# Nanobody design against a DUF4177 domain-containing protein from Oscillatoriales

Target sequence: MQKWEYLLAEASPYPFGDKLITIYINGKEWRQWKDKTLYELVNYLGNEGWELVAFSHNSKSDNNYLIFKRPKMTI

Starting nanobody, numbered sequentially along the chain: QVQLVESGGGLVQAGGSLRLSCAASGFTSRIISMHWYRQAPGKEREWVAAIIASDDDTHYADSVKGRFTISRDNAKNTVYLQMNSLKPEDTAVYYCNVKTRDEGGFFDKYWGQGTQVTVSS

Predicted starting complex, target first:
Amino acid sequence: MQKWEYLLAEASPYPFGDKLITIYINGKEWRQWKDKTLYELVNYLGNEGWELVAFSHNSKSDNNYLIFKRPKMTI
Amino acid sequence: QVQLVESGGGLVQAGGSLRLSCAASGFTSRIISMHWYRQAPGKEREWVAAIIASDDDTHYADSVKGRFTISRDNAKNTVYLQMNSLKPEDTAVYYCNVKTRDEGGFFDKYWGQGTQVTVSS
């Protein structure tokens, strides 16, 4: 049976831009990705083998939640 | 409860300066960023500046770069906006905004009531 590993990205953009103010990956802040775009983050994770499977915007907090998956490696 | 109280607004002539303050209290979640927004009569609220709590990095809208400076005092949970070289188009109600994140990954936003800034020519 195919097993999956998952990644949760939590990203807060500037209100009037596509650059990120803060980014959390599985609850850990990724400070080096500050001032990068959400587009750049998604493509970086894609190049690392992650498939985006869900995207949600919370208008109350003005935050983006992205769920990625990739095949879990056995060896 | 959570309170954000802005102060320091007023009337100033073009080319003058003002310093806004926002005192934050009652927060139980981690503050991750603090912001200033403004709203001129008949216009949409616009973002002005941000400071990131983890490293004090600052960001500005293009319209205020080089004239405005955001800063904060961690000991007092207070954010400031130093506004220099003021122009009539800076006339607006200025709002403090705080974004938080709890340990469960839930984000929230909080707003102050605003302080009026009027720049006369």

All structures and binding effects described here were computed, and none was measured.

## Mutant 1

Ile32Leu + Ser54Arg + Gly105Asn, one mutation in each of the binder's CDR loops, was predicted to bind worse than the starting design. Neither design could be placed reliably on the target, so no contact explained the difference. The start remained the running best.

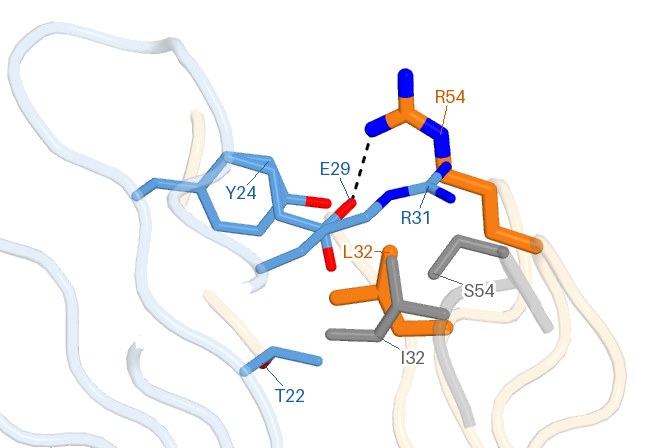
Ser54Arg and Ile32Leu with target Thr22, Tyr24, Glu29 and Arg31; old side chains are gray, new ones orange and target residues blue. Here and below, any dashes link polar atoms that lie close in one sampled model; only those that persist from model to model count as bonds in the text.

## Mutant 2

Phe107Ile, in CDR3, was computed to be unfavorable. It exchanged a flat aromatic ring for a smaller, branched side chain, but with the binding mode still uncertain, the cost could not be traced to any target residue.

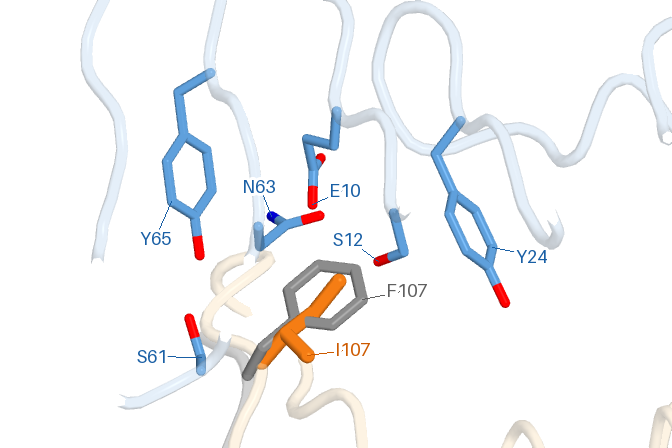
Phe107Ile with target Glu10, Ser12, Tyr24, Asn63 and Tyr65.

## Mutant 3

Lys99Thr + Arg101Asn + Phe107Tyr gave a poorer predicted binder than the start. CDR3 lost two positive charges and gained a hydroxyl on its ring at 107. There was no dependable model of the complex, and the three effects could not be separated.

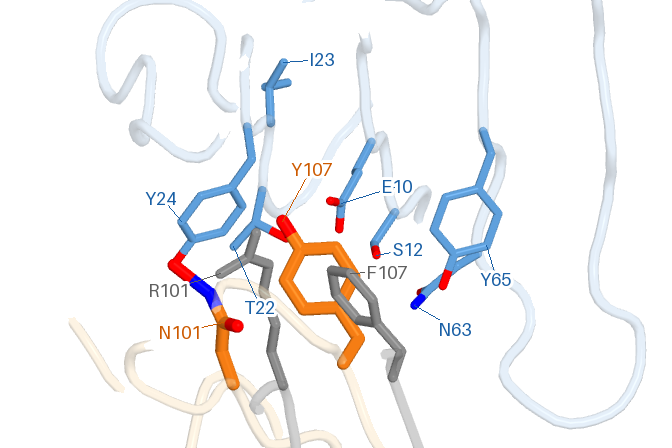
Phe107Tyr and Arg101Asn with target Glu10, Ser12, Tyr24 and Tyr65.

## Mutant 4

The Phe107Leu mutant was predicted to bind more weakly, again without a settled position on the target. Since leucine and isoleucine both fell short of phenylalanine, hydrophobicity alone was probably not enough here.

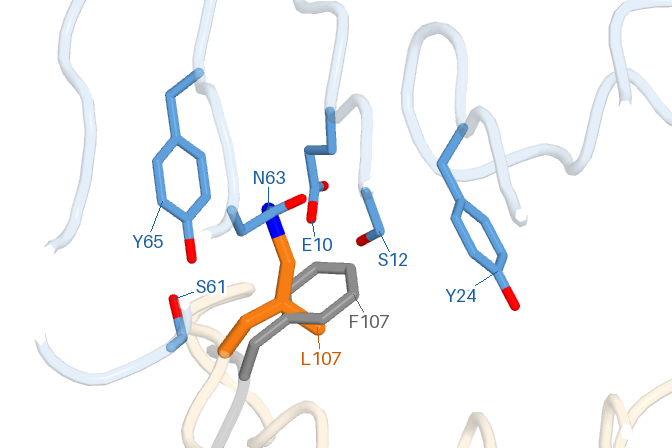
Phe107Leu with target Glu10, Ser12, Tyr24, Asn63 and Tyr65.

## Mutant 5

Ile52Thr + Phe106Leu + Asp108Glu left predicted binding about the same and was not kept. It made CDR2 more polar, while removing a ring and lengthening an acid in CDR3. The contacts remained unresolved, and opposing effects may have cancelled.

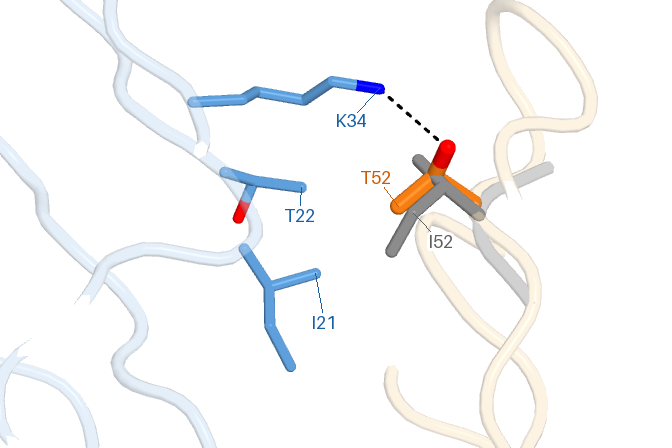
Ile52Thr with target Ile21, Thr22 and Lys34.

## Mutant 6

Asp57Glu, in CDR2, was predicted to destabilize the complex. It kept the negative charge and added one methylene group, but no trustworthy structure showed why that mattered. The start was still the running best.

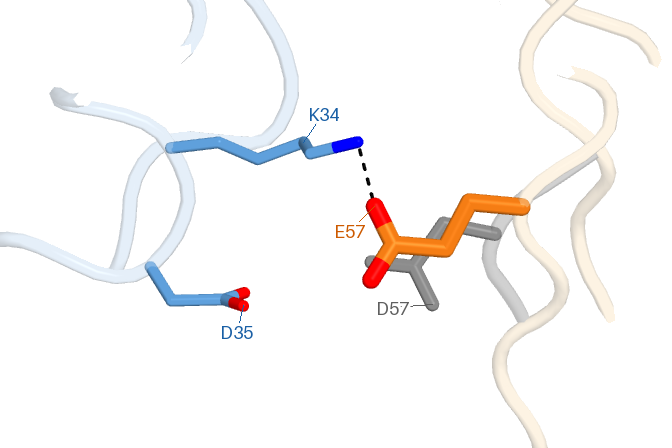
Asp57Glu with target Lys34 and Asp35.

## Mutant 7

With Lys109Arg in CDR3, the nanobody was predicted to bind more tightly and became the running best. Unlike the start, it took up a well-defined position on the target. Binder Arg109 hydrogen-bonded to the backbone of target Ser59 and Lys60, in a loop, and lay against target Ser61 and Asp62.

Both side chains are positive, so charge alone could not explain the gain. Arginine's longer reach and several hydrogen-bond donors probably suited the loop's backbone carbonyls better than lysine's single amine.

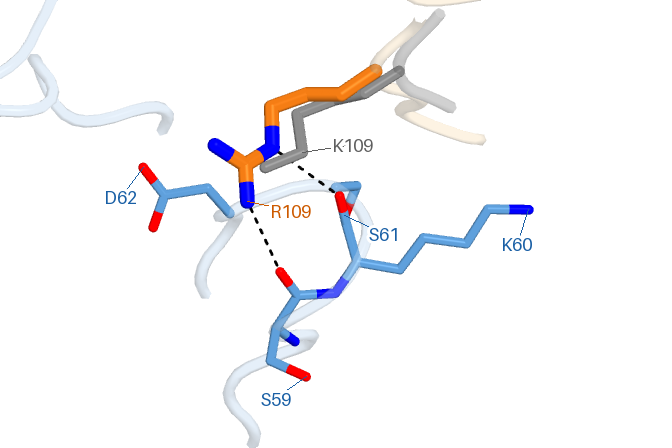
Lys109Arg with target Ser59, Lys60, Ser61 and Asp62.

## Mutant 8

Arg30Lys + Gly104Tyr + Phe107Trp was predicted to stabilize the complex, and all three mutations were carried forward.

Binder Trp107 kept the phenylalanine's packing against the strand residues Glu10, Ser12, Tyr24, Asn63 and Tyr65 of the target, and added a hydrogen bond to Glu10. In CDR1, Lys30 preserved a salt bridge to target Glu29, gained a hydrogen bond to target Tyr24 and avoided the arginine's close approach to the like-charged target Arg31. Binder Tyr104, like the glycine before it in CDR3, made no lasting contact, while binder Lys99 newly packed against target Asp62. This mutant alone could not apportion the gain.

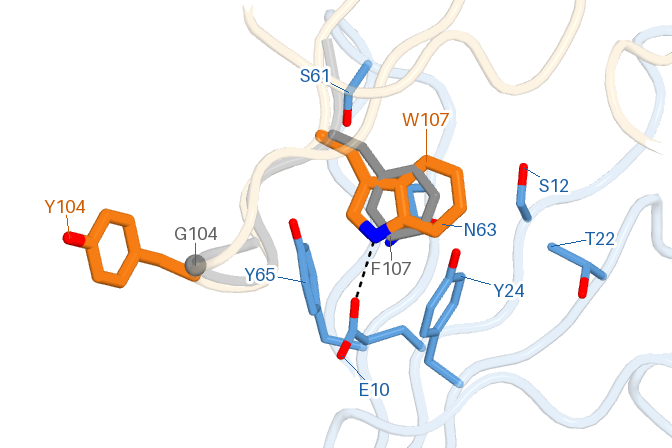
Phe107Trp and Gly104Tyr with target Glu10, Ser12, Tyr24, Asn63 and Tyr65.

## Mutant 9

Asp57Glu, now made in mutant 8, was again computed to be unfavorable. Either acid formed a salt bridge with target Lys34 and sat near the negative target Asp35, so the local contacts did not explain the result. Elsewhere, binder Lys30 lost its salt bridge to target Glu29, and binder His35 and Ile52 lost their packing against target Pro15 and Tyr14, respectively. The longer side chain may have shifted the binder.

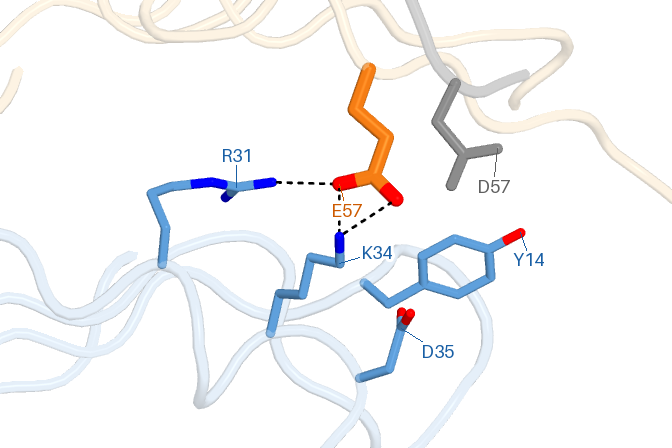
Asp57Glu with target Tyr14, Arg31, Lys34 and Asp35.

## Mutant 10

The reversion Trp107Phe made a much poorer predicted binder than mutant 8. Phenylalanine still lay against target Glu10, Ser12, Tyr24 and Asn63, but the hydrogen bond to Glu10 disappeared, and packing against target Tyr65 gave way to a hydrogen bond from the binder's backbone.

This isolated the tryptophan as important to the running best. Its broad indole ring and NH donor probably both helped, a reading consistent with the earlier losses from leucine and isoleucine.

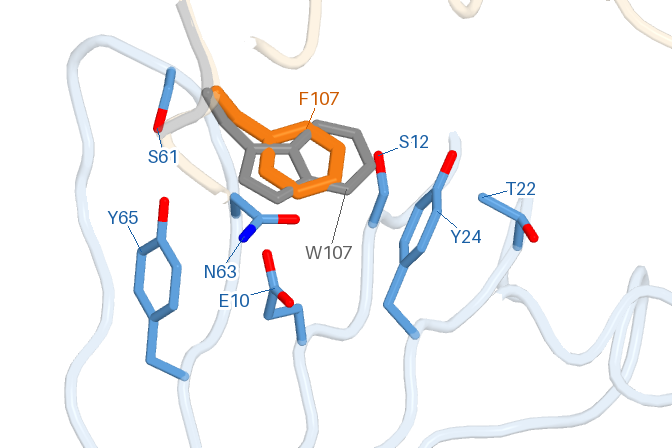
Trp107Phe with target Glu10, Ser12, Tyr24, Asn63 and Tyr65.

## Mutant 11

Arg109Glu was predicted to destabilize the complex severely. Glutamate rested against target Lys60 and Ser61 but lost the hydrogen bonds to the loop backbone and the contact with target Asp62. A carboxylate cannot donate to carbonyls, and Asp62 may also have repelled it.

The three contacts lost in mutant 9 vanished here too. New ones, from binder Glu46, Trp47 and Ser54 to target Phe16, Tyr14 and Glu29 respectively, evidently did not compensate.

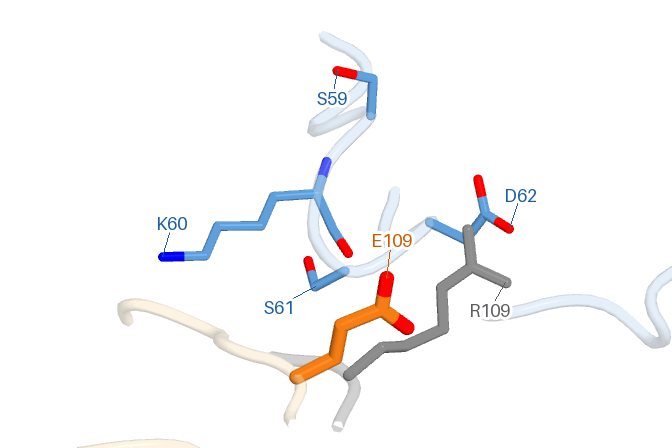
Arg109Glu with target Ser59, Lys60, Ser61 and Asp62.

## Mutant 12

Asp108Glu, in CDR3, produced a better predicted binder, which replaced mutant 8 as the running best. Aspartate had formed a salt bridge with target Lys60, whereas glutamate only grazed target Ser61, so the contacts did not account for the improvement. The same mutation had been part of the neutral mutant 5, in a different background and with two companions.

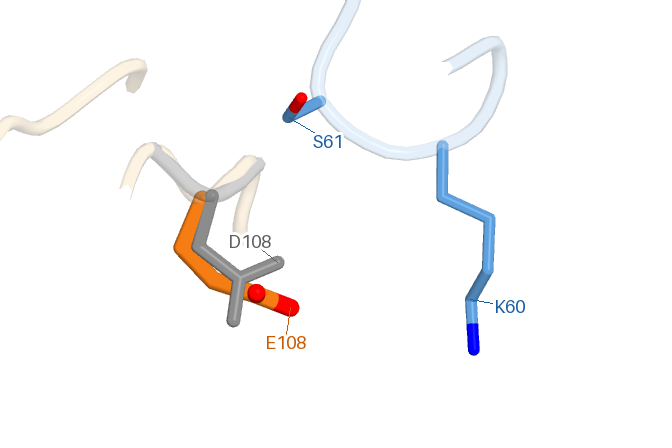
Asp108Glu with target Lys60 and Ser61.

## Mutant 13

Ile32Leu + Ile52Met + Arg101Ser was predicted to bind far worse than mutant 12, and the binder no longer had a reliable placement. Beforehand, Arg101 in CDR3 had formed a salt bridge with target Glu10 and leaned on target Tyr24. Binder Ile52 had packed against target Tyr14, Ile21 and Lys34, while binder Ile32 only brushed the surface. Losing the arginine was a plausible cause, though the flexible methionine or the leucine could have contributed.

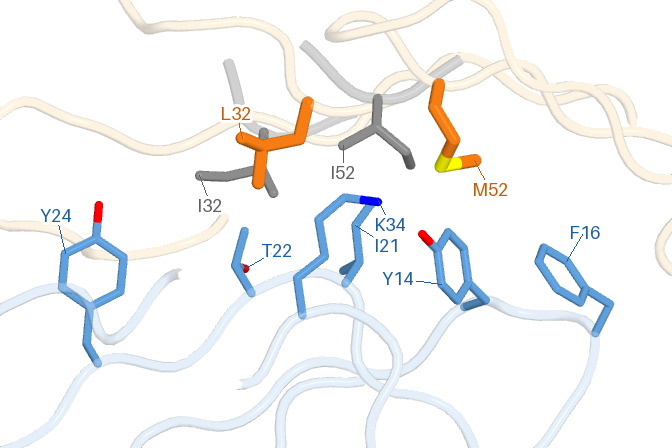
Ile52Met and Ile32Leu with target Tyr14, Ile21, Thr22, Tyr24 and Lys34.

## Mutant 14

Ser33Ile + Arg101Lys + Glu108Pro was computed to be highly unfavorable, leaving the binding mode uncertain. Isoleucine added bulk in CDR1 where serine had lightly touched target Ile21. Lysine kept the charge that had paired with target Glu10 but changed its geometry, and proline constrained the backbone between binder Trp107 and Arg109. Any of these might have disrupted the fit.

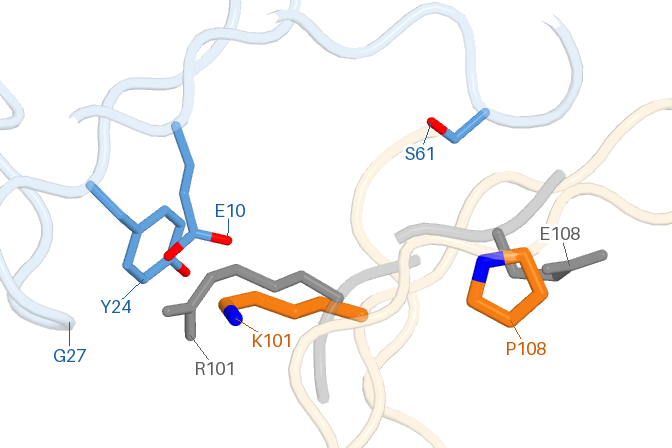
Arg101Lys and Glu108Pro with target Glu10, Tyr24, Gly27 and Ser61.

## Mutant 15

The Ser33Gly + Asp55Glu + Arg101Ser mutant was predicted to bind much more weakly, and no convincing complex emerged. It removed the small side chain at 33, lengthened a CDR2 acid that had paired with target Lys34, and took away target Glu10's salt-bridge partner. Every mutant that replaced binder Arg101 fared worse, which suggested that it mattered, although none changed it alone.

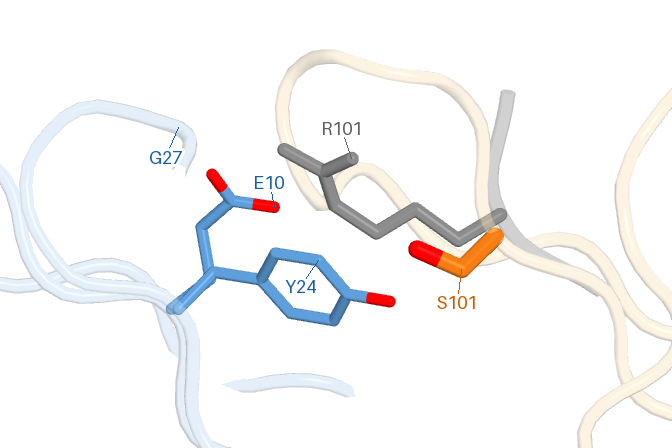
Arg101Ser, with the mutant laid onto the earlier design's pose, and target Glu10, Tyr24 and Gly27.

## Mutant 16

Arg109Glu, this time beside binder Glu108, again gave a far poorer predicted binder. It removed the side chain that had hydrogen-bonded to the backbone of target Ser59 and Lys60, and now the nanobody could not be positioned with confidence. Large losses in two backgrounds pointed to Arg109 as an anchor.

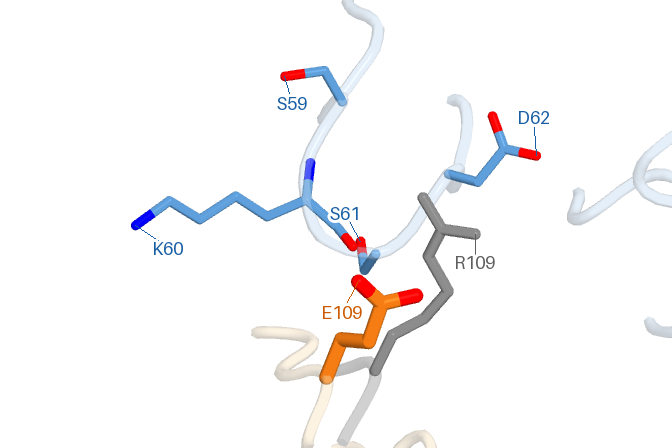
Arg109Glu with target Ser59, Lys60, Ser61 and Asp62.

## Mutant 17

Lys99Glu, in CDR3, was predicted to destabilize the complex greatly. Lysine had formed a salt bridge with target Asp62 and hydrogen bonds to target Ser12 and the backbone of target Pro13 and Asp62. Glutamate only skimmed target Ser12 and Ser61, presumably because the site called for a positive hydrogen-bond donor.

Binder Lys30 also lost its bonds to target Tyr24 and Glu29, and binder His35 came away from target Pro15. New contacts from binder Trp47, Ser54 and Arg109 did not offset the loss.

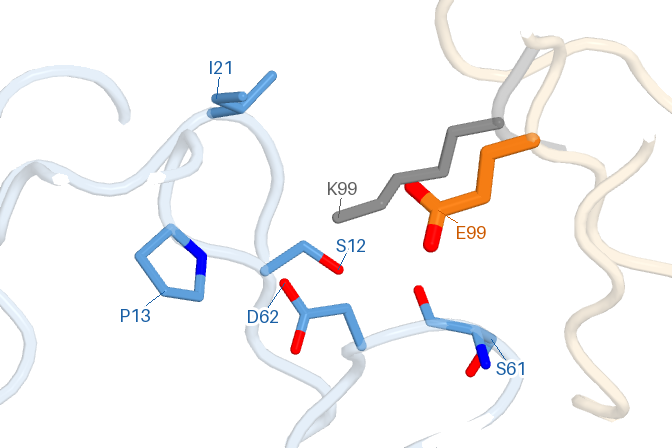
Lys99Glu with target Ser12, Pro13, Ile21, Ser61 and Asp62.

## The final design

Mutant 12 was the best overall, carrying Arg30Lys + Gly104Tyr + Phe107Trp + Asp108Glu + Lys109Arg. It was predicted to bind far better than the start, with moderate confidence in the modelled interface.

Final sequence: QVQLVESGGGLVQAGGSLRLSCAASGFTSKIISMHWYRQAPGKEREWVAAIIASDDDTHYADSVKGRFTISRDNAKNTVYLQMNSLKPEDTAVYYCNVKTRDEYGFWERYWGQGTQVTVSS

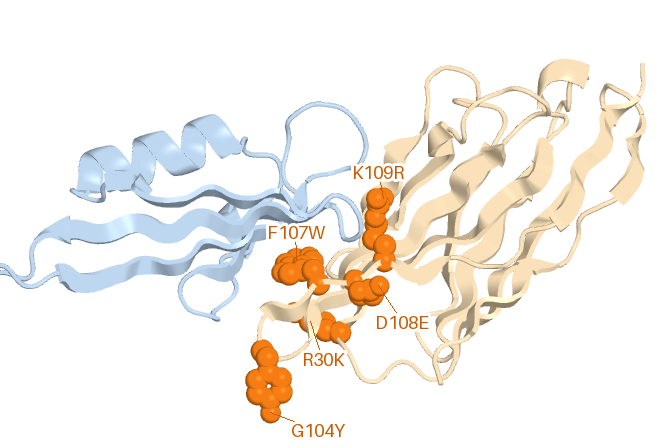
The whole final complex, with the target pale blue, the binder pale orange and side chains that differ from the start as orange spheres.

## What this target wants from a binder

The predictions favored three CDR3 side chains most clearly. These were tryptophan at 107, covering the target's strands and donating a hydrogen bond to Glu10; arginine at 109, gripping the backbone of target Ser59 and Lys60; and lysine at 99, pairing with target Asp62. Arginine at 101, opposite target Glu10, had less direct support. Glutamate was preferred to aspartate at 108 for no evident reason, and Tyr104 was never assessed alone.

Around that core, the model placed binder Lys30 against target Tyr24 and Glu29, and binder Asp55 and Asp57 against target Lys34. Binder His35, Trp47, Ile52 and His59 together covered the largely hydrophobic patch of target Tyr14, Pro15, Phe16 and Ile21.

The predictions argued against acids at 99 or 109, smaller hydrophobic residues at 107 and the longer acid at 57. Even swaps that preserved charge changed predicted binding at 57, 108 and 109, so side-chain length and shape deserved as much attention as charge.